Interviewer: What surface does the binder cover?

Designer: A largely hydrophobic, helical face of an integral membrane protein from Aspergillaceae. All structures and outcomes here are computed, with no experimental confirmation.

Interviewer: The target sequence, possibly a single domain, is: MTIEPHNLGLNLLRLAPLVLSTASLMCGVDQANALRPFSKSPLAKTGGSVLPHWFSGFFDTTIYAVGLSYPLAFATALLNVGKYVGDLDDTTRYLYWAGAAFSAGHFLYGPVAMKIIARMCDKENPGVQNTQTTHEWLDMNFTRIITVDGPAWIMYFAAVLSAASFP

The starting 63-residue minibinder is: MSDDEEDEELDKDTARLLILFLNLNEDNIEEFVALFLDVEFQMFSKFQRDFRKHYKGGGFFFV

This is the structural model for those sequences.
């Protein structure tokens, strides 16, 4: 694939769902790694009382990454099969559609995620409850990664390879 | 705009967004994406205002 200056914007659009979904997927993995210690000894016994403060501070630093990467991956995926579809072959078009469908699935976890986070940030909850809420988050997050975020990433990766492999 | 008017307008936009999503095709993608991003921006802005009221010094987000 040869990049021409008048095609730079289009090439960026082809890559955007992959780049944005990579950021999204890594955010999900990092959250699991950061919270998993609170589900195990010794923090499962002693760390629950600090979780509301820690988690609130954590989100203050990550809001823009998660609030932008998920919606923009979905939106840019759809743009690749809409106005800017151009000469993409059928396989590449179907891969962007499939990635968009999986990305849309991420937002279906939103209400459950909001409820778990609200419980985690409530400083009135006993520490034992915060440990249980951590388990709920880890389970939801893992399920979301394997059912929607991971598959979306795979579709976008395959789409970019398909587009780049066809001269 | 009052909170009730903002919520009513967001509810209308969300309902239209759902209709466009259920009928999503090559012909309506650009309308859907434009409305989707507008709704996401409104929800994100509302979330930021409401969360700052309740959690001074921290954030609460969809992940």
């Amino acid at each position: 694939m040869t990049i021409e200056p008048h095609n730079l914007g289009l090439n960026l659009l082809r890559l955007a769902p992959l780049v944005l979904s990579t950021a999204s997927l890594m955010c999900g993995v990092d959250q699991a790694n950061a919270l998993r210690p609170f589900s195990k000894s010794p923090l499962a016994k002693t760390g629950g009382s600090v979780l509301p403060h820690w988690f609130s501070g954590f989100f203050d630093t990550t809001i823009y990454a998660v609030g932008l990467s998920y919606p923009l991956a979905f939106a840019t995926a759809l743009l690749n099969v809409g106005k800017y579809v151009g000469d993409l072959d059928d396989t590449t078009r179907y891969l962007y559609w499939a990635g968009a469908a999986f990305s849309a699935g991420h937002f279906l976890y939103g209400p459950v995620a909001m409820k778990i986070i609200a419980r985690m940030c409530d400083k009135e909850n006993p520490g034992v409850q915060n440990t249980q809420t951590t388990h709920e988050w880890l389970d939801m997050n893992f399920t979301r990664i394997i059912t929607v975020d991971g598959p979306a990433w795979i579709m976008y990766f395959a789409a970019v390879l398909s587009a780049a492999s066809f001269p | 705009m009052s909170d009730d008017e903002e919520d009513e307008e967001l509810d209308k936009d969300t309902a239209r967004l759902l209709i466009l999503f259920l009928n999503l095709n090559e012909d309506n993608i650009e309308e859907f994406v434009a409305l989707f991003l507008d709704v996401e921006f409104q929800m994100f802005s509302k979330f930021q205002r409401d969360f700052r009221k309740h959690y001074k010094g921290g954030g609460f987000f969809f992940v």

How do they meet?

Designer: Binder helix 2 runs from target W97 and L78 past P71 to Y64, with helix 1 and loop residues adding contacts. Each variant is made from the running best and compared with it.

Interviewer: What does E30L/Y55R do?

Designer: Predicted affinity is much lower. Binder E30, in helix 2, hydrogen-bonds to the backbone of target K83, while Y55, in helix 3, grazes target S56 and C121. Leucine cannot form that bond, but the variant has no reliable pose and neither substitution is isolated.

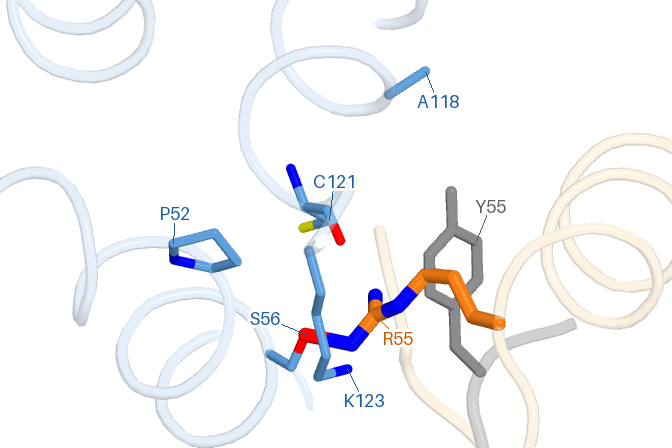
Y55R near target S56 and C121, with the old side chain gray, the new one orange and target residues blue. Throughout, dashed lines are the polar contacts of just the one model drawn; the text goes by what most predictions agree on, which may be fewer bonds.

Interviewer: And Q48Y?

Designer: It is expected to reduce affinity. This helix 2 glutamine only brushes target I63 and Y64. A bulky ring may fit poorly there, though the variant's placement is too uncertain to tell.

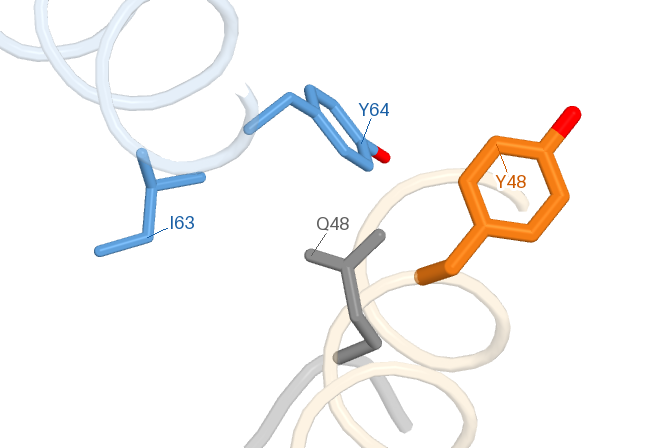
Q48Y beside target I63 and Y64.

Interviewer: What about F36H/G58L?

Designer: The pair is predicted to impair binding severely, leaving no dependable pose. F36, in helix 2, rests against target P71, F74 and F107, whereas the loop glycine has no stable contact. Polar histidine plausibly suits that greasy patch badly, although restricting the loop could also matter.

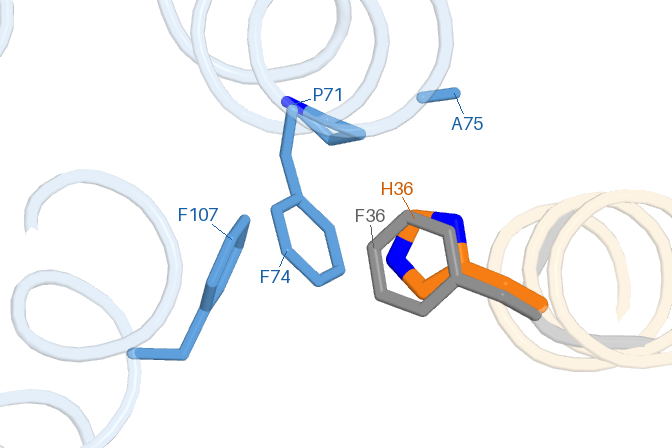
F36H among target P71, F74 and F107.

Interviewer: How does K46L/Q48K fare?

Designer: Predicted affinity is higher, making this the running best. In helix 2, position 46 stays off the target and K48 just reaches target Y64. The binder shifts, bringing its V33, F51 and Y55 against target A75, I117 and M114, respectively. The gain may come from that repositioning.

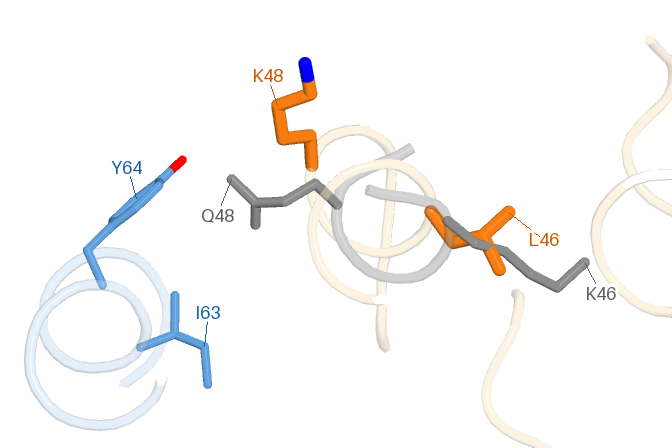
K46L/Q48K with target I63 and Y64.

Interviewer: What happens with F32M?

Designer: It is expected to reduce affinity sharply. The helix 2 phenylalanine lies against target F74 and L78, and with methionine the binder cannot be placed reliably. Both are hydrophobic, so the ring's shape and rigidity probably count.

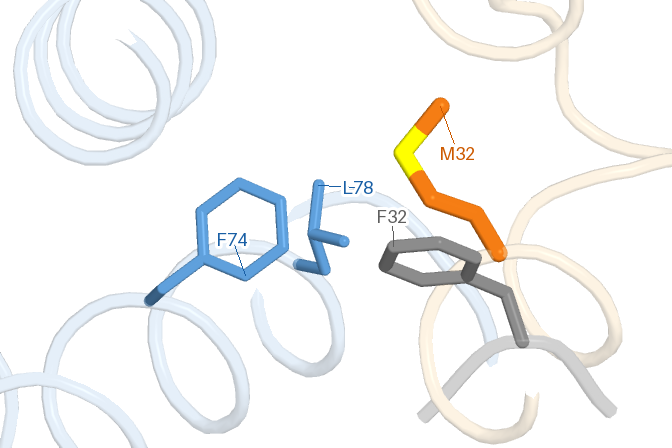
F32M beside target F74 and L78.

Interviewer: And Y55K?

Designer: Predicted affinity is essentially unchanged, so the tyrosine stays. It hydrogen-bonds to the backbone of target P111 and contacts M114 and A118. Lysine gives all that up, and binder F51 loses packing too, so the contacts don't explain the tolerance.

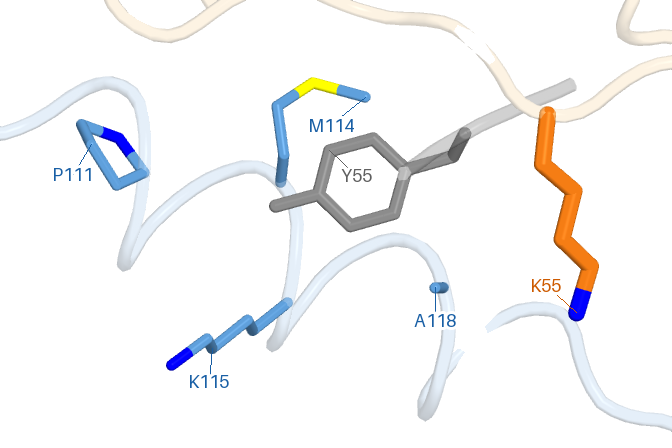
Y55K near target P111, M114 and A118.

Interviewer: What comes of V33I/F51I?

Designer: Predicted affinity is lower. Binder position 33 keeps target L78 and trades A75 for L79. In helix 3, F51 covers target F59, I117 and C121, while isoleucine holds no lasting contact. That lost packing is a plausible cause, but either substitution could contribute.

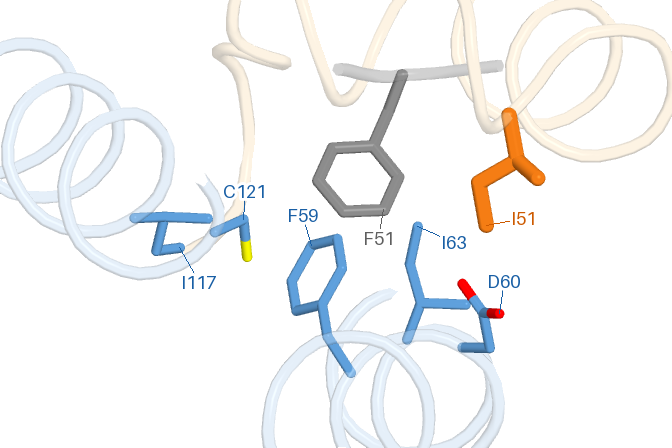
F51I with target F59, I117 and C121.

Interviewer: How about F36E/F62I?

Designer: It is predicted to impair binding greatly, and no trustworthy pose emerges. Both phenylalanines contact target P71, F62 from the binder's tail loop. Burying glutamate by target F74 and F107 is probably costly, consistent with the histidine variant, though neither isolates position 36.

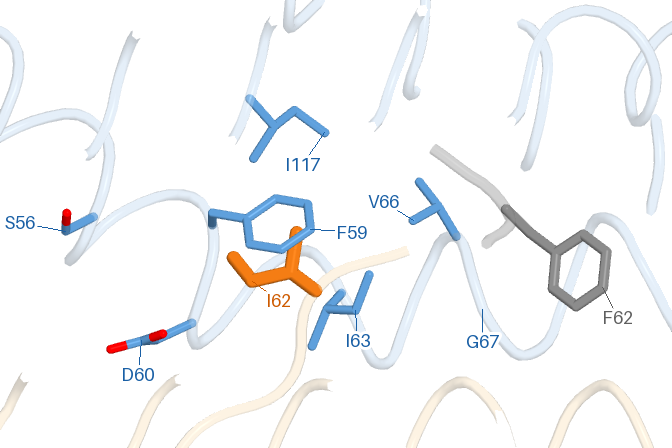
F62I with target F59, I63 and G67.

Interviewer: And V33I/L37F?

Designer: Predicted affinity is far lower. On helix 2, V33 sits against target A75 and L78, and L37 skims L72 and A75. Enlarging both may crowd the helices apart, but there is no credible pose to check.

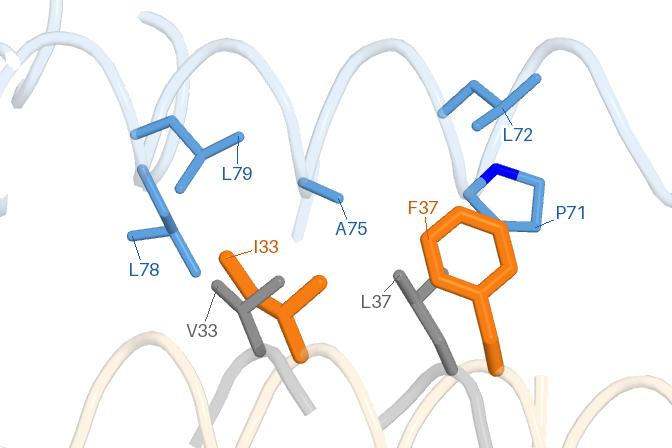
V33I/L37F facing target L72, A75 and L78.

Interviewer: What does I29L/F47Y give?

Designer: These helix 2 substitutions are expected to reduce affinity greatly. I29 nestles among target L78, V81, G82 and W97, and F47 meets target M114. With the new pose unresolved, altered branching and an added hydroxyl are both suspects.

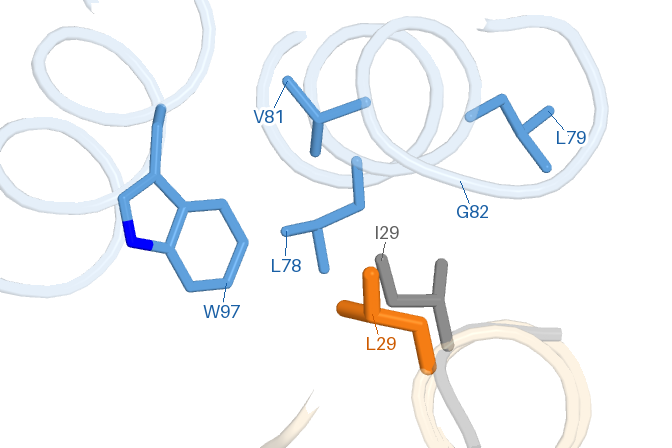
I29L among target L78, V81, G82 and W97.

Interviewer: What about E40D/F61L?

Designer: Predicted affinity is about the same, and the pair isn't kept. Either acid at helix 2 position 40 contacts target P71. Tail position 61 swaps a glancing touch on target I63 for similar ones on F107 and G110, while binder F51 leaves target I117.

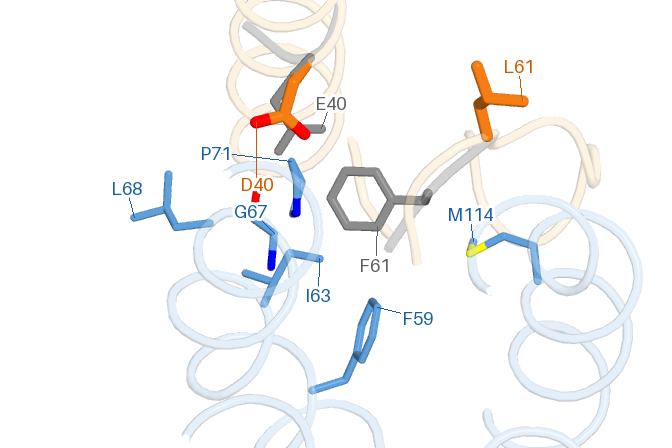
E40D/F61L with target I63 and P71.

Interviewer: And H54Y/F62L?

Designer: This is predicted to improve binding and becomes the running best. In helix 3, tyrosine reaches target M114, where histidine has no steady partner. Position 62 moves from target P71 to I63. The new hydrophobic packing apparently outweighs binder F44 and F51 losing target I63 and I117.

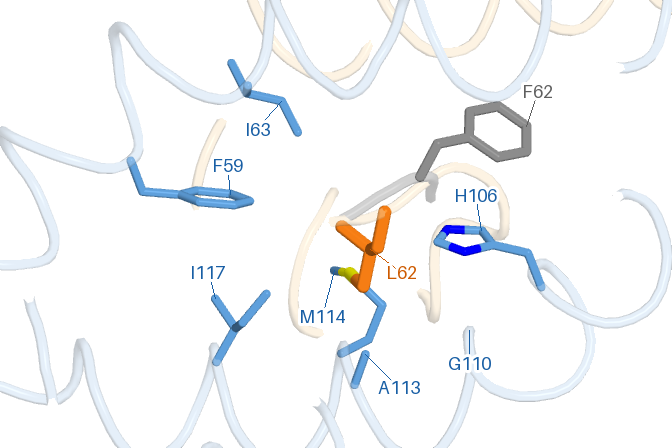
F62L near target F59, I63 and M114.

Interviewer: How does L18G/F61L turn out?

Designer: Predicted affinity is higher, and both substitutions carry forward. Position 18, in helix 1, is off the interface either way. L61 settles onto target F107, which phenylalanine only grazes, and binder V63 gains target G110 and I117. The tail may seat better, but F61L also appears in a neutral pair, so context or the glycine may matter.

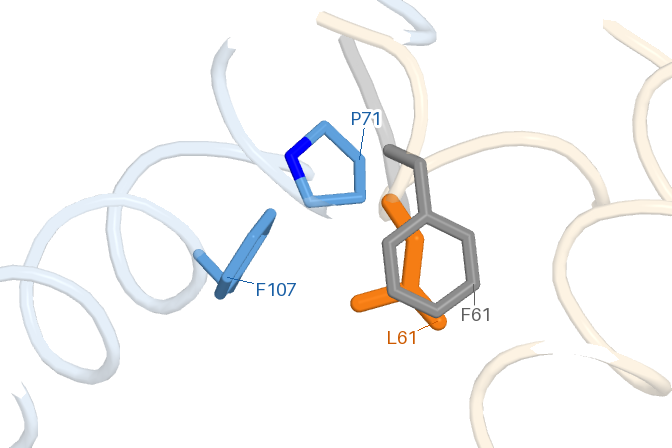
F61L beside target P71 and F107.

Interviewer: What about I29T/E30M?

Designer: It is expected to reduce affinity substantially. Smaller, polar threonine keeps target L78 and G82 but loses V81 and W97. Methionine lies against target L79 and K83 without glutamate's hydrogen bond. Binder E26 picks up target W97, while F44, Y54 and V63 shed contacts. Both substitutions could be loosening this end of helix 2.

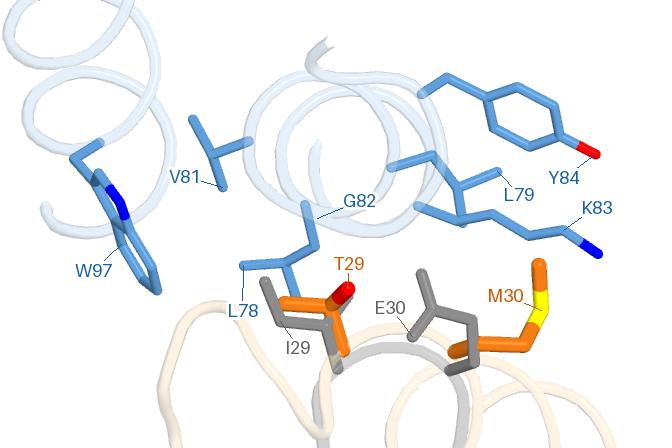
I29T/E30M with target L78, V81, K83 and W97.

Interviewer: And E40V?

Designer: It is expected to enhance affinity and joins the running best. Valine contacts target P71, just as glutamate and aspartate do. The partner is unchanged, so the likely benefit is chemical: valine covers the nonpolar proline ring without the cost of stripping water from a charge.

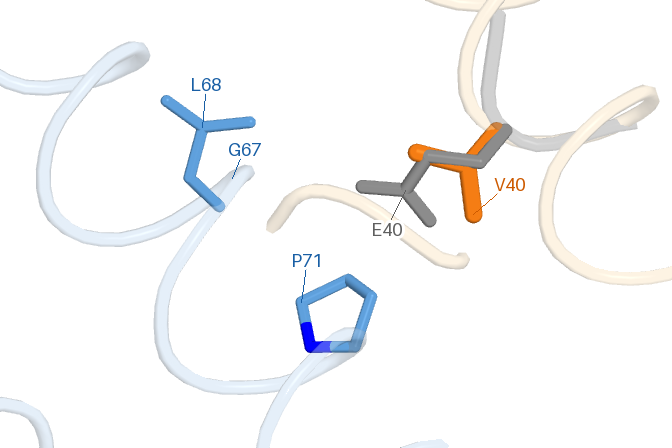
E40V near target G67, L68 and P71.

Interviewer: What happens with F21Q/Y55H?

Designer: Predicted affinity is much lower. Glutamine in helix 1 loses phenylalanine's contact with target A104. Y55 spans target F59, M114, I117 and A118, while histidine retains only M114. The tolerance of Y55K casts suspicion on F21Q, but that comes from a different background.

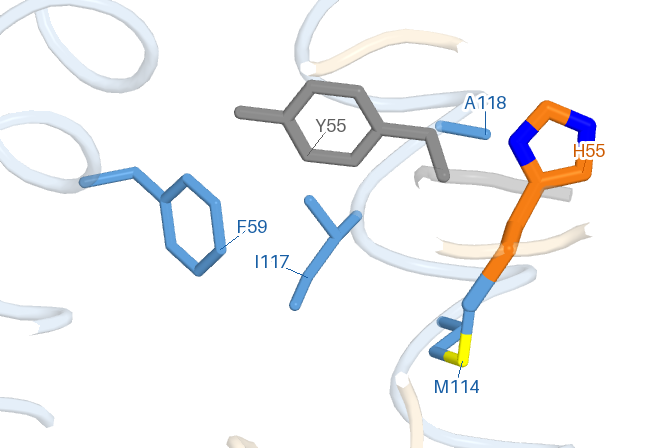
Y55H with target F59, M114, I117 and A118.

Interviewer: How about L61V/V63I?

Designer: The pair is predicted to impair binding markedly. Shorter V61 hardly reaches target F107. V63 fits among target F59, G110, A113, M114 and I117, its backbone hydrogen-bonding to R144; isoleucine keeps only F59 and bonds to target H106 instead. Binder Y55 also loses packing. The tail seems to need a close steric fit.

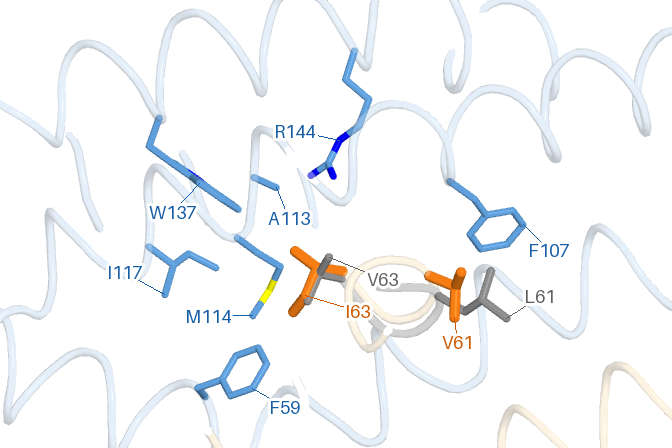
L61V/V63I among target F59, F107, M114 and R144.

Interviewer: And L35F?

Designer: Predicted affinity is lower. Neither side chain at this helix 2 position engages the target steadily. Binder F21 gains target F74 and binder F44 loses target I63, which offers no clear explanation.

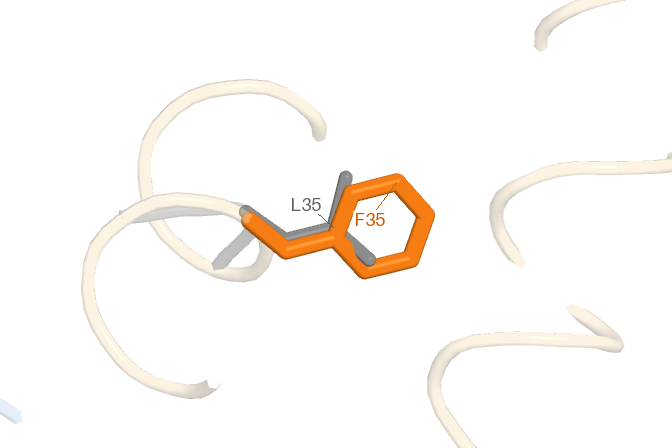
L35F, with no target residue close enough to draw.

Interviewer: What does M43E/K56E do?

Designer: It is predicted to improve binding and is kept. Neither position, in helices 2 and 3, holds a target contact before or after. Binder L37 gains target A75, while F44, F47 and Y54 lose some packing. The added negative charge might act indirectly, but the contacts leave the gain unexplained.

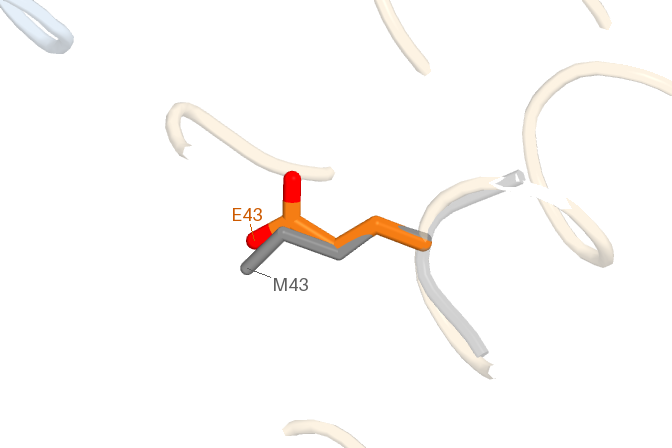
M43E, with no target residue close enough to draw.

Interviewer: Which design is best overall?

Designer: The one combining L18G/E40V/M43E/K46L/Q48K/H54Y/K56E/F61L/F62L. Its predicted affinity is far higher than the starting design's, and its interface is modelled with confidence.

Its sequence is: MSDDEEDEELDKDTARLGILFLNLNEDNIEEFVALFLDVVFQEFSLFKRDFRKYYEGGGFLLV

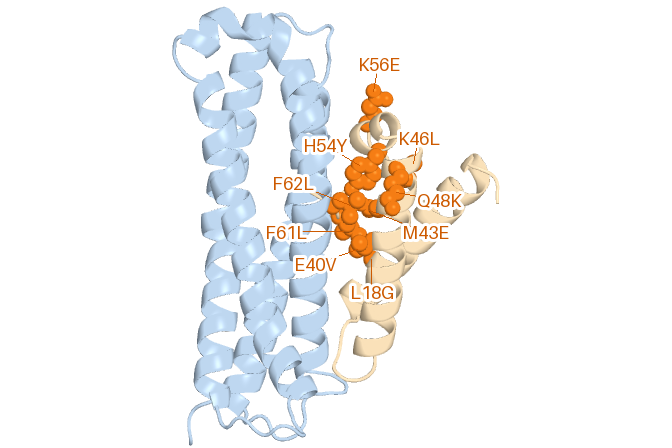
The final complex, with the target pale blue, the binder pale orange and side chains that differ from the start as orange spheres.

Interviewer: So what does this target want from a binder?

Designer: The predictions favor a closely fitted hydrophobic stripe on helix 2: branched I29 against target V81 and W97, aromatic F32 and F36 around target F74, compact V33 by target L78, and nonpolar V40 on target P71. Single substitutions directly support F32 and V40; the rest is inferred from pairs and contacts. Nearby, binder F21 covers target A104, and E30 hydrogen-bonds to the backbone of target K83.

At the other end, they favor Y54 against target I63 and M114, and an aliphatic tail, with L61 on target F107, L62 on I63, and V63 on M114 and I117.

They disfavor variants that put polar residues at binder positions 21, 29 or 36, enlarge 33 and 37 together, or introduce F35 or Y48. Even conservative swaps at packed sites can lower predicted affinity, while extra charge is accommodated away from the interface, at 43 and 56.